# Side-chain substitutions in a minibinder against an SseB domain protein

The target is an SseB protein N-terminal domain-containing protein from Malonomonas rubra, and the sequence may represent one domain of it.

Target sequence: MATKLDEALALGAKDPKAQPLYYDLFLNSLFFIPVIEEKTAENDETKNDVNEDDGSLPLLVQANGNEYLMLFDTIKRLQDWADDSVKYAALPGHAVTEMSLPNLYWALNYGTEHQKMFEPKEIAWLKEIVRQTKDASEEQEKQEEPNQQDTE

Starting minibinder, 94 residues: GPNDFDLVIYTREQFLELLLRQLLEYRRRRRAGEMSEEEAAEELRALFPWLVAFMDEAEKREYDEKVEEYNEEELLEYLDELVDRMIERFRRRQ

Co-folded model of the target and the binder:
């Protein structure tokens, strides 16, 4: 039924001040992304090892001249859209955001009453947030002199 | 269901064609001076996770090392060279 992400989306629609809470939850939620299972890596006989990660590409949907990445916050929602045999990858929202190709749209929970379309400008803004968070964490890890620990 | 709009699901070959078009457009804009260094870095960060899947293991290790080692300017120069290599590789697969 409704998930915590659905509730946060609905709250952000009523109150713009709640929208940052939605995006924070989105970035830290797990999503199921349909993939095209790669068999052509097995057909490339240059190596005996089959690396399933090397052959897994996201299923992209073209509609009205736009390319969409399909995202679902539950496996049931993904299977309802596709079928019970669909292959998928599970990724946190920040990883999806980092890896999204330029100019893609996202279709979140498509086919449900809780669907949300993300436009490329919104996704670019999310990428900036993810990058800023990552930079702050890396700067903290690289400090050689933890002055706050010494003074506190 | 999936009948709410006219859906076209991309094949692997169509995904690779999309990657090639993205690389060619990036290179055109880069050479035309239509991108700041920050914009270029952002687009390359989005492109390279997908391109890594088509690198051999030695290339993947080199890429991982350079991403950690290089500052933004050095990394941008390295990635621009990789864009040329990947364009050529994808065209040869066509």
């Amino acid at each position: 039924m409704a998930t915590k992400l659905d509730e946060a989306l609905a709250l952000g629609a009523k109150d713009p001040k709640a929208q940052p809470l939605y995006y924070d939850l989105f970035l830290n939620s797990l999503f199921f992304i349909p993939v095209i299972e790669e068999k052509t890596a097995e057909n490339d006989e240059t190596k005996n090892d089959v690396n399933e990660d090397d052959g897994s590409l996201p299923l992209l949907v073209q509609a009205n001249g736009n390319e969409y990445l399909m995202l679902f916050d539950t496996i049931k929602r993904l299977q309802d859209w596709a079928d019970d045999s669909v292959k998928y990858a599970a990724l946190p929202g920040h990883a999806v955001t980092e890896m999204s190709l330029p100019n893609l749209y996202w279709a979140l929970n498509y086919g449900t009453e809780h669907q949300k379309m993300f436009e490329p400008k919104e996704i670019a803004w999310l990428k900036e947030i993810v990058r800023q968070t990552k930079d702050a964490s890396e700067e903290q890890e690289k400090q050689e002199e933890p002055n706050q620990q010494d003074t506190e | 269901g999936p009948n709410d709009f006219d859906l076209v699901i991309y094949t692997r070959e169509q995904f690779l064609e999309l990657l090639l078009r993205q690389l060619l457009e990036y290179r055109r804009r880069r050479r035309a001076g239509e991108m700041s260094e920050e914009e270029a870095a952002e687009e390359l960060r989005a492109l390279f996770p997908w391109l890594v899947a088509f690198m051999d293991e030695a290339e993947k290790r080199e890429y991982d090392e350079k991403v950690e080692e290089y500052n933004e300017e050095e990394l941008l120069e390295y990635l621009d060279e990789l864009v040329d290599r990947m364009i050529e590789r994808f065209r040869r697969r066509q």

The target's site includes a strand from Leu60 to Ala63, nearby Glu67, and two largely nonpolar stretches, Leu57 to Leu59 and Met99 to Pro102. All structures, and all effects on binding, are computed rather than measured. Each trial is compared with the reference, the best design so far.

## Trial 1: p.Val8Ile and p.Ala46Arg

This pair is predicted to diminish binding greatly. In the reference, binder Val8 forms a strand-to-strand backbone hydrogen bond with target Gln62, and Ala46, in binder helix 2, rests against target Pro102. Both substitutions add bulk, but the variant has no reliable pose to reveal any crowding.

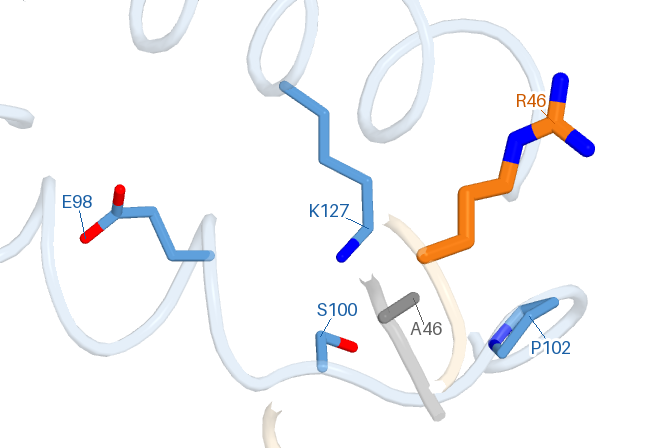
Binder p.Ala46Arg near target Pro102 and Lys127, with the old side chain gray, the new one orange and target residues blue. These views use one predicted model apiece and draw its polar contacts as dashes; the text follows the consensus of the predictions, so the two can differ.

## Trial 2: p.Gln22Phe and p.Lys60Asn

The calculation disfavors these substitutions. Gln22, in binder helix 1, hydrogen-bonds to the backbone of target Pro102, while Lys60, in binder helix 3, only grazes target Asp54. Phenylalanine cannot make that bond, a possible cost, although the new arrangement is uncertain.

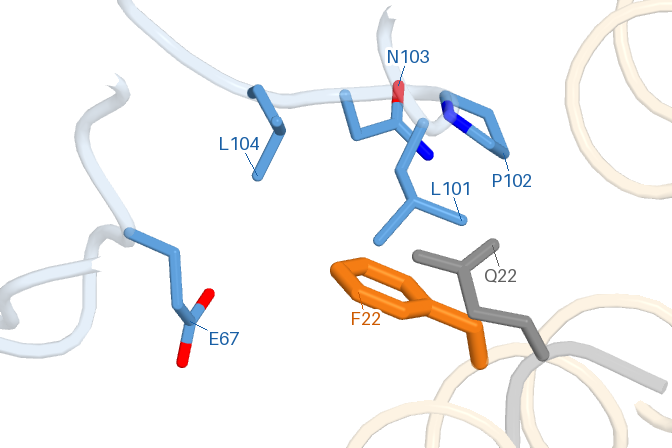
Binder p.Gln22Phe beside target Leu101, Pro102 and Asn103.

## Trial 3: p.Arg12Glu, p.Gln22Leu and p.Ala46Glu

Together these are expected to hurt. Arg12, in binder helix 1, lies at the edge of contact with target Glu38, so reversing its charge might cause repulsion. The binder also loses the Gln22 amide and gains a charge where Ala46 meets target Pro102. No dependable pose distinguishes these explanations.

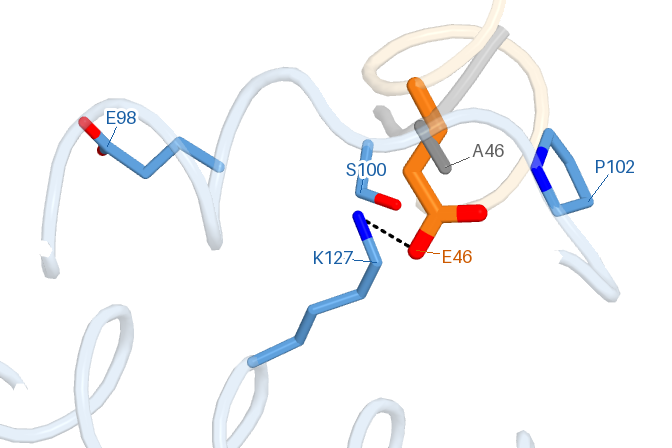
Binder p.Ala46Glu near target Glu98, Pro102 and Lys127.

## Trial 4: p.Leu19Ile and p.Lys60Glu

Predicted binding diminishes. Leu19, in binder helix 1, contacts target Leu101, and isoleucine's different branching may fit less well. Glutamate at binder position 60 could also repel target Asp54, but the variant's contacts are unresolved.

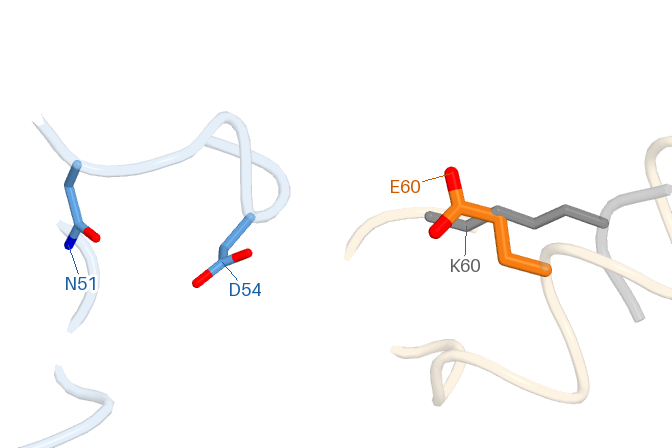
Binder p.Lys60Glu near target Asn51 and Asp54.

## Trial 5: p.Asp4Leu and p.Phe15Arg

This combination is strongly disfavored by the calculation. Binder loop residue Asp4 lies against target Tyr110, and Phe15, in binder helix 1, nestles among target Leu57, Pro58, Leu60 and Leu101. Burying arginine's charge in that nonpolar patch is plausibly costly, though neither substitution is tested alone and the variant cannot be placed reliably.

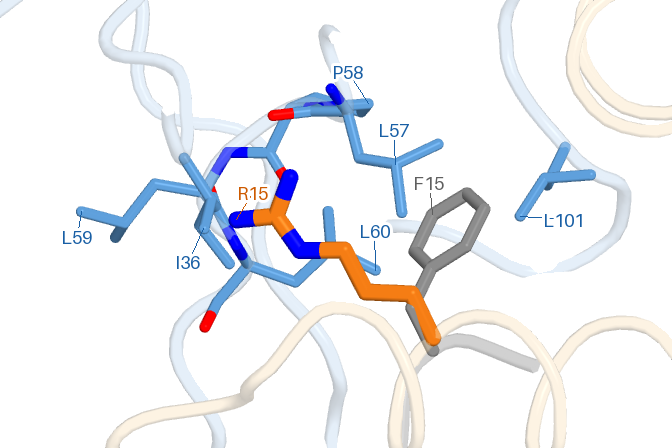
Binder p.Phe15Arg, overlaid on the reference pose, among target Leu57, Pro58, Leu60 and Leu101.

## Trial 6: p.Phe5Tyr and p.Tyr10Phe

These aromatic exchanges are expected to hurt. Binder loop residue Phe5 only brushes target Ala63. Tyr10, just after the binder's strand, pairs its backbone with target Leu60 and hydrogen-bonds to target Glu67. Phenylalanine lacks the hydroxyl for the latter bond, but without a trustworthy pose the cause remains open.

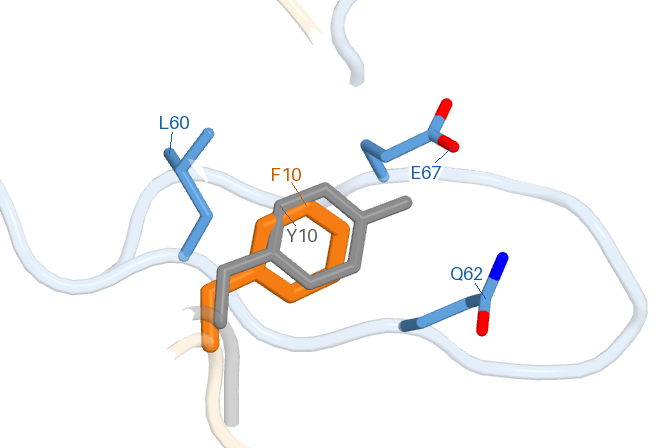
Binder p.Tyr10Phe beside target Leu60, Gln62 and Glu67.

## Trial 7: p.Arg12Leu, p.Glu43Asn and p.Ala46Leu

A large loss of binding is predicted. Binder Arg12 and Glu43 lightly touch target Glu38 and Pro102, respectively, and both lose their charges. Leucine enlarges binder position 46, also beside target Pro102. The new pose is uncertain, and the old contacts do not explain so large an effect.

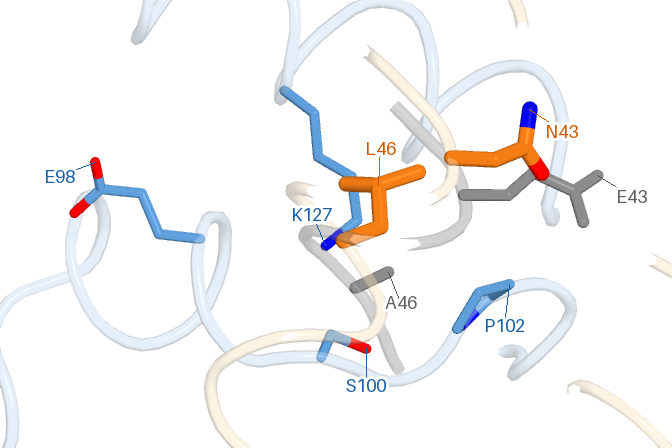
Binder p.Ala46Leu and p.Glu43Asn near target Pro102 and Lys127.

## Trial 8: p.Tyr10Arg and p.Ala46Lys

The calculation heavily disfavors this pair. The binder trades a ring lying against target Leu60, Gln62 and Glu67, and a methyl group against target Pro102, for flexible, positively charged chains. These may fit poorly, but no well-defined complex emerges.

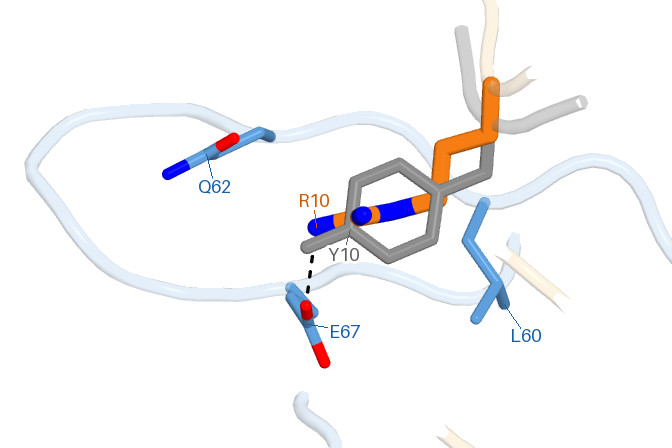
Binder p.Tyr10Arg beside target Leu60, Gln62 and Glu67.

## Trial 9: p.Phe5Val and p.Tyr10Gly

These substitutions are predicted to boost binding greatly, and both enter the reference. Binder Val5 now contacts target Val61, Gly10 merely grazes target Ile36, and the pose shifts.

The strand pairing changes register. Target Gln62 bonds to the backbones of binder Asp6 and Leu7 instead of Val8, and target Leu60 pairs with binder Ile9 instead of Tyr10. Binder Asp6 also bonds to the backbone of target Asn64. Flexible glycine may permit a rearrangement that phenylalanine and arginine do not, although valine's contribution cannot be separated.

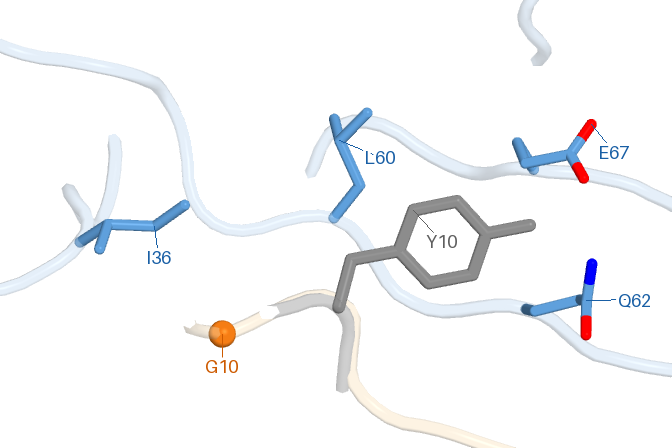
Binder p.Tyr10Gly with target Ile36, Leu60, Gln62 and Glu67.

## Trial 10: p.Arg12Gly, p.Glu42Gln and p.Arg45Leu

This set is expected to hurt badly. In the new reference, binder Arg12 and Glu42 form salt bridges with target Glu38 and Lys127, respectively. Losing both may outweigh any relief of repulsion between binder Arg45 and target Arg131, and glycine can also destabilize a helix. The variant's placement is unresolved.

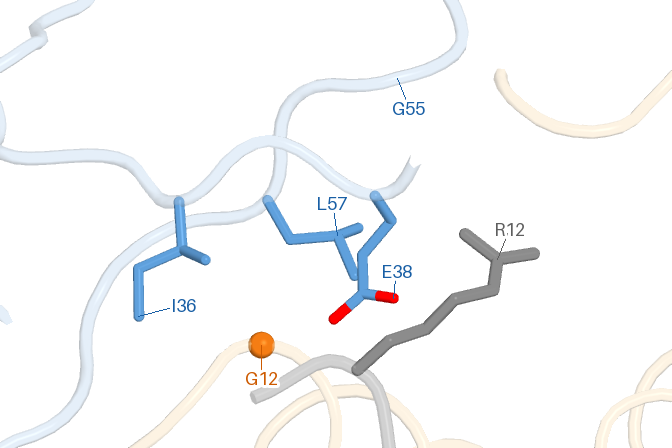
Binder p.Arg12Gly near target Ile36, Glu38 and Leu57.

## Trial 11: p.Arg12Ser and p.Gln22Arg

Predicted binding falls sharply. Serine cannot keep binder Arg12's salt bridge to target Glu38, and a longer arginine may disrupt binder Gln22's bond to the backbone of target Pro102. Both inferences rest on the reference, since the variant lacks a reliable pose.

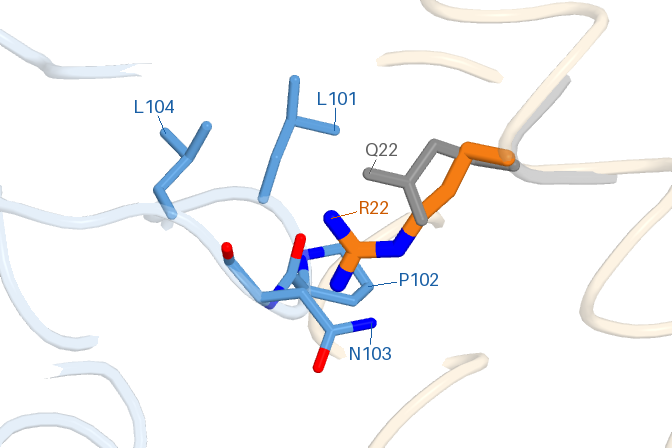
Binder p.Gln22Arg, overlaid on the reference pose, near target Pro102 and Asn103.

## Trial 12: p.Asp6Glu and p.Ile9Thr

The pair is disfavored by the calculation. In the binder's strand, Thr9 adds hydrogen bonds to the backbones of target Pro58 and Leu60. However, binder Glu6 loses the bond to target Asn64, binder Leu7 its pairing with target Gln62, and binder Val8 its contact with target Leu59. The new bonds apparently fail to offset a less well-seated strand.

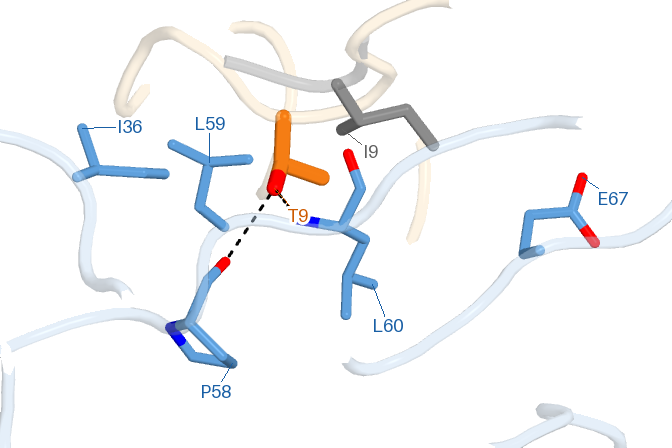
Binder p.Ile9Thr beside target Pro58, Leu59 and Leu60.

## Trial 13: p.Pro2Leu and p.Asp6Glu

Predicted binding is essentially unchanged, so the reference stays. In the binder's opening loop, Leu2 keeps contact with target Tyr68 and Tyr110 while exchanging target Met117 for Val61 and Met70. Binder Glu6 here retains the bonds to target Gln62 and Asn64. This hints, without proof, that threonine is the liability in trial 12.

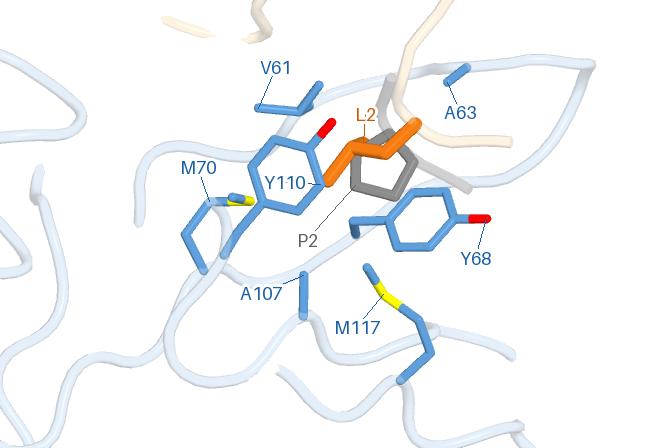
Binder p.Pro2Leu among target Val61, Tyr68, Met70 and Tyr110.

## Trial 14: p.Leu18Tyr, p.Val52Ser and p.Ala53Arg

The calculation favors this set, and all three are carried forward. In binder helix 1, Leu18 contacts target Glu67, whereas the larger Tyr18 also reaches target Leu60 and Leu101. In binder helix 2, Arg53 replaces a faint contact with target Leu57 with a hydrogen bond to the backbone of target Gly55. Binder position 52 has no persistent contact before or after.

Wider nonpolar coverage and the new bond may both contribute. Binder Gln22 loses its bond to target Pro102, but binder Arg45 also escapes the like charge of target Arg131.

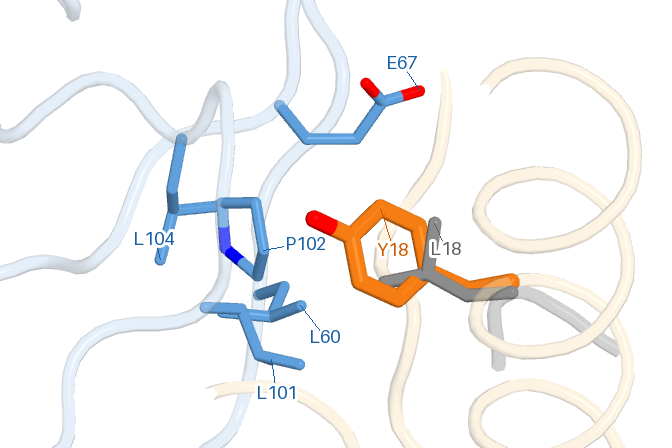
Binder p.Leu18Tyr beside target Leu60, Glu67 and Leu101.

## Trial 15: p.Asp6Tyr and p.Ala46Ile

These substitutions are expected to help, and both join the reference. Binder Tyr6 gives up aspartate's bonds to target Gln62 and Asn64, lying instead against target Val61 and Trp81 and hydrogen-bonding to the latter. Binder Val5 loses its contact with target Val61.

Binder Ile46 meets target Lys127 rather than Pro102, plausibly along the lysine's hydrocarbon stem. Earlier enlargements at binder position 46 occur with other partners and before the pose shift, so isoleucine's own value is unclear.

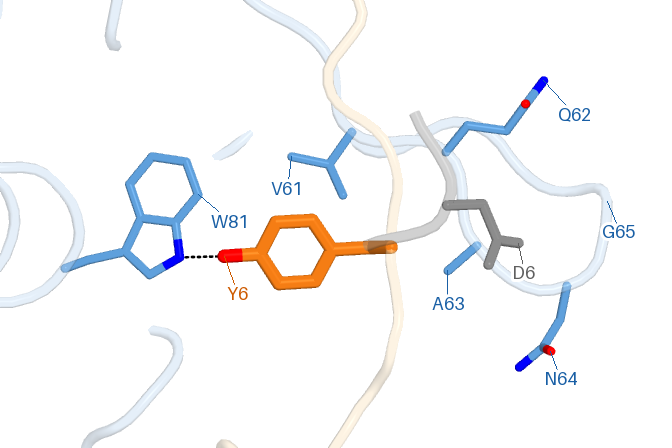
Binder p.Asp6Tyr near target Val61, Gln62, Asn64 and Trp81.

## Trial 16: p.Asn3Pro, p.Asp56Thr and p.Lys60Arg

This combination is predicted to diminish binding. None of the original residues contacts the target persistently. In the binder's loops, Pro3 now brushes target Ala63 and Asn64, and Thr56 brushes target Asp49, while binder Arg60 makes no lasting contact. These marginal changes do not explain the loss.

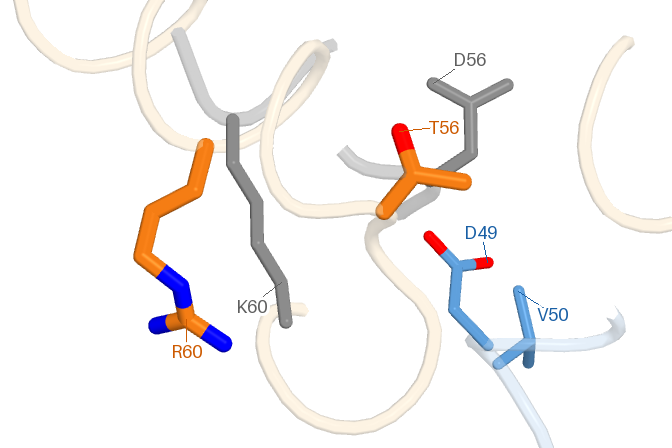
Binder p.Asp56Thr and p.Lys60Arg with target Asp49 and Val50.

## The resulting design

The best design is that of trial 15, with a confidently modelled interface and much better predicted binding than the start. It carries p.Phe5Val, p.Asp6Tyr, p.Tyr10Gly, p.Leu18Tyr, p.Ala46Ile, p.Val52Ser and p.Ala53Arg.

Final sequence: GPNDVYLVIGTREQFLEYLLRQLLEYRRRRRAGEMSEEEAAEELRILFPWLSRFMDEAEKREYDEKVEEYNEEELLEYLDELVDRMIERFRRRQ

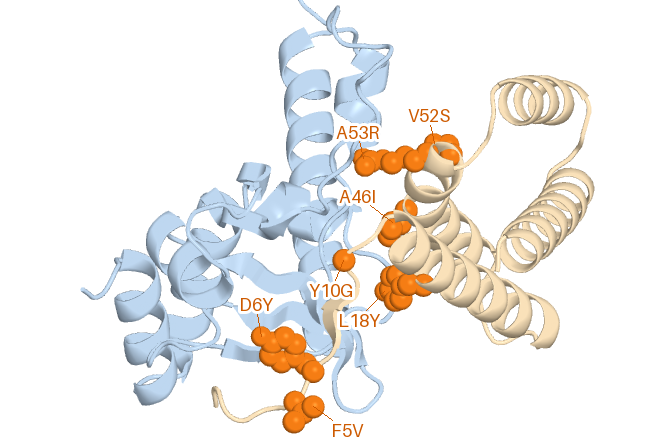
The final complex, with the target pale blue, the binder pale orange and side chains that differ from the start as orange spheres.

## What this target wants

The predictions favor a binder strand whose Leu7 and Ile9 pair with the backbones of target Gln62 and Leu60. This register appears with valine at binder position 5 and glycine at 10. Tyrosine at binder position 6 extends the interface to target Trp81.

They also favor aromatic side chains, binder Phe15, Tyr18 and Trp50, over the nonpolar patch of target Leu57, Pro58, Leu60, Met99 and Leu101, flanked by nonpolar binder Ile46, Leu47 and Phe54. At the rim, binder Arg21 forms a salt bridge with target Glu67, and binder Arg53 bonds to the target backbone, at Ser56 in the final model.

The calculations disfavor variants that put charge at binder position 15, make position 9 polar, or replace Arg12 or Gln22. Because every substitution is tested alongside others, these cautions apply most firmly to the combinations tried.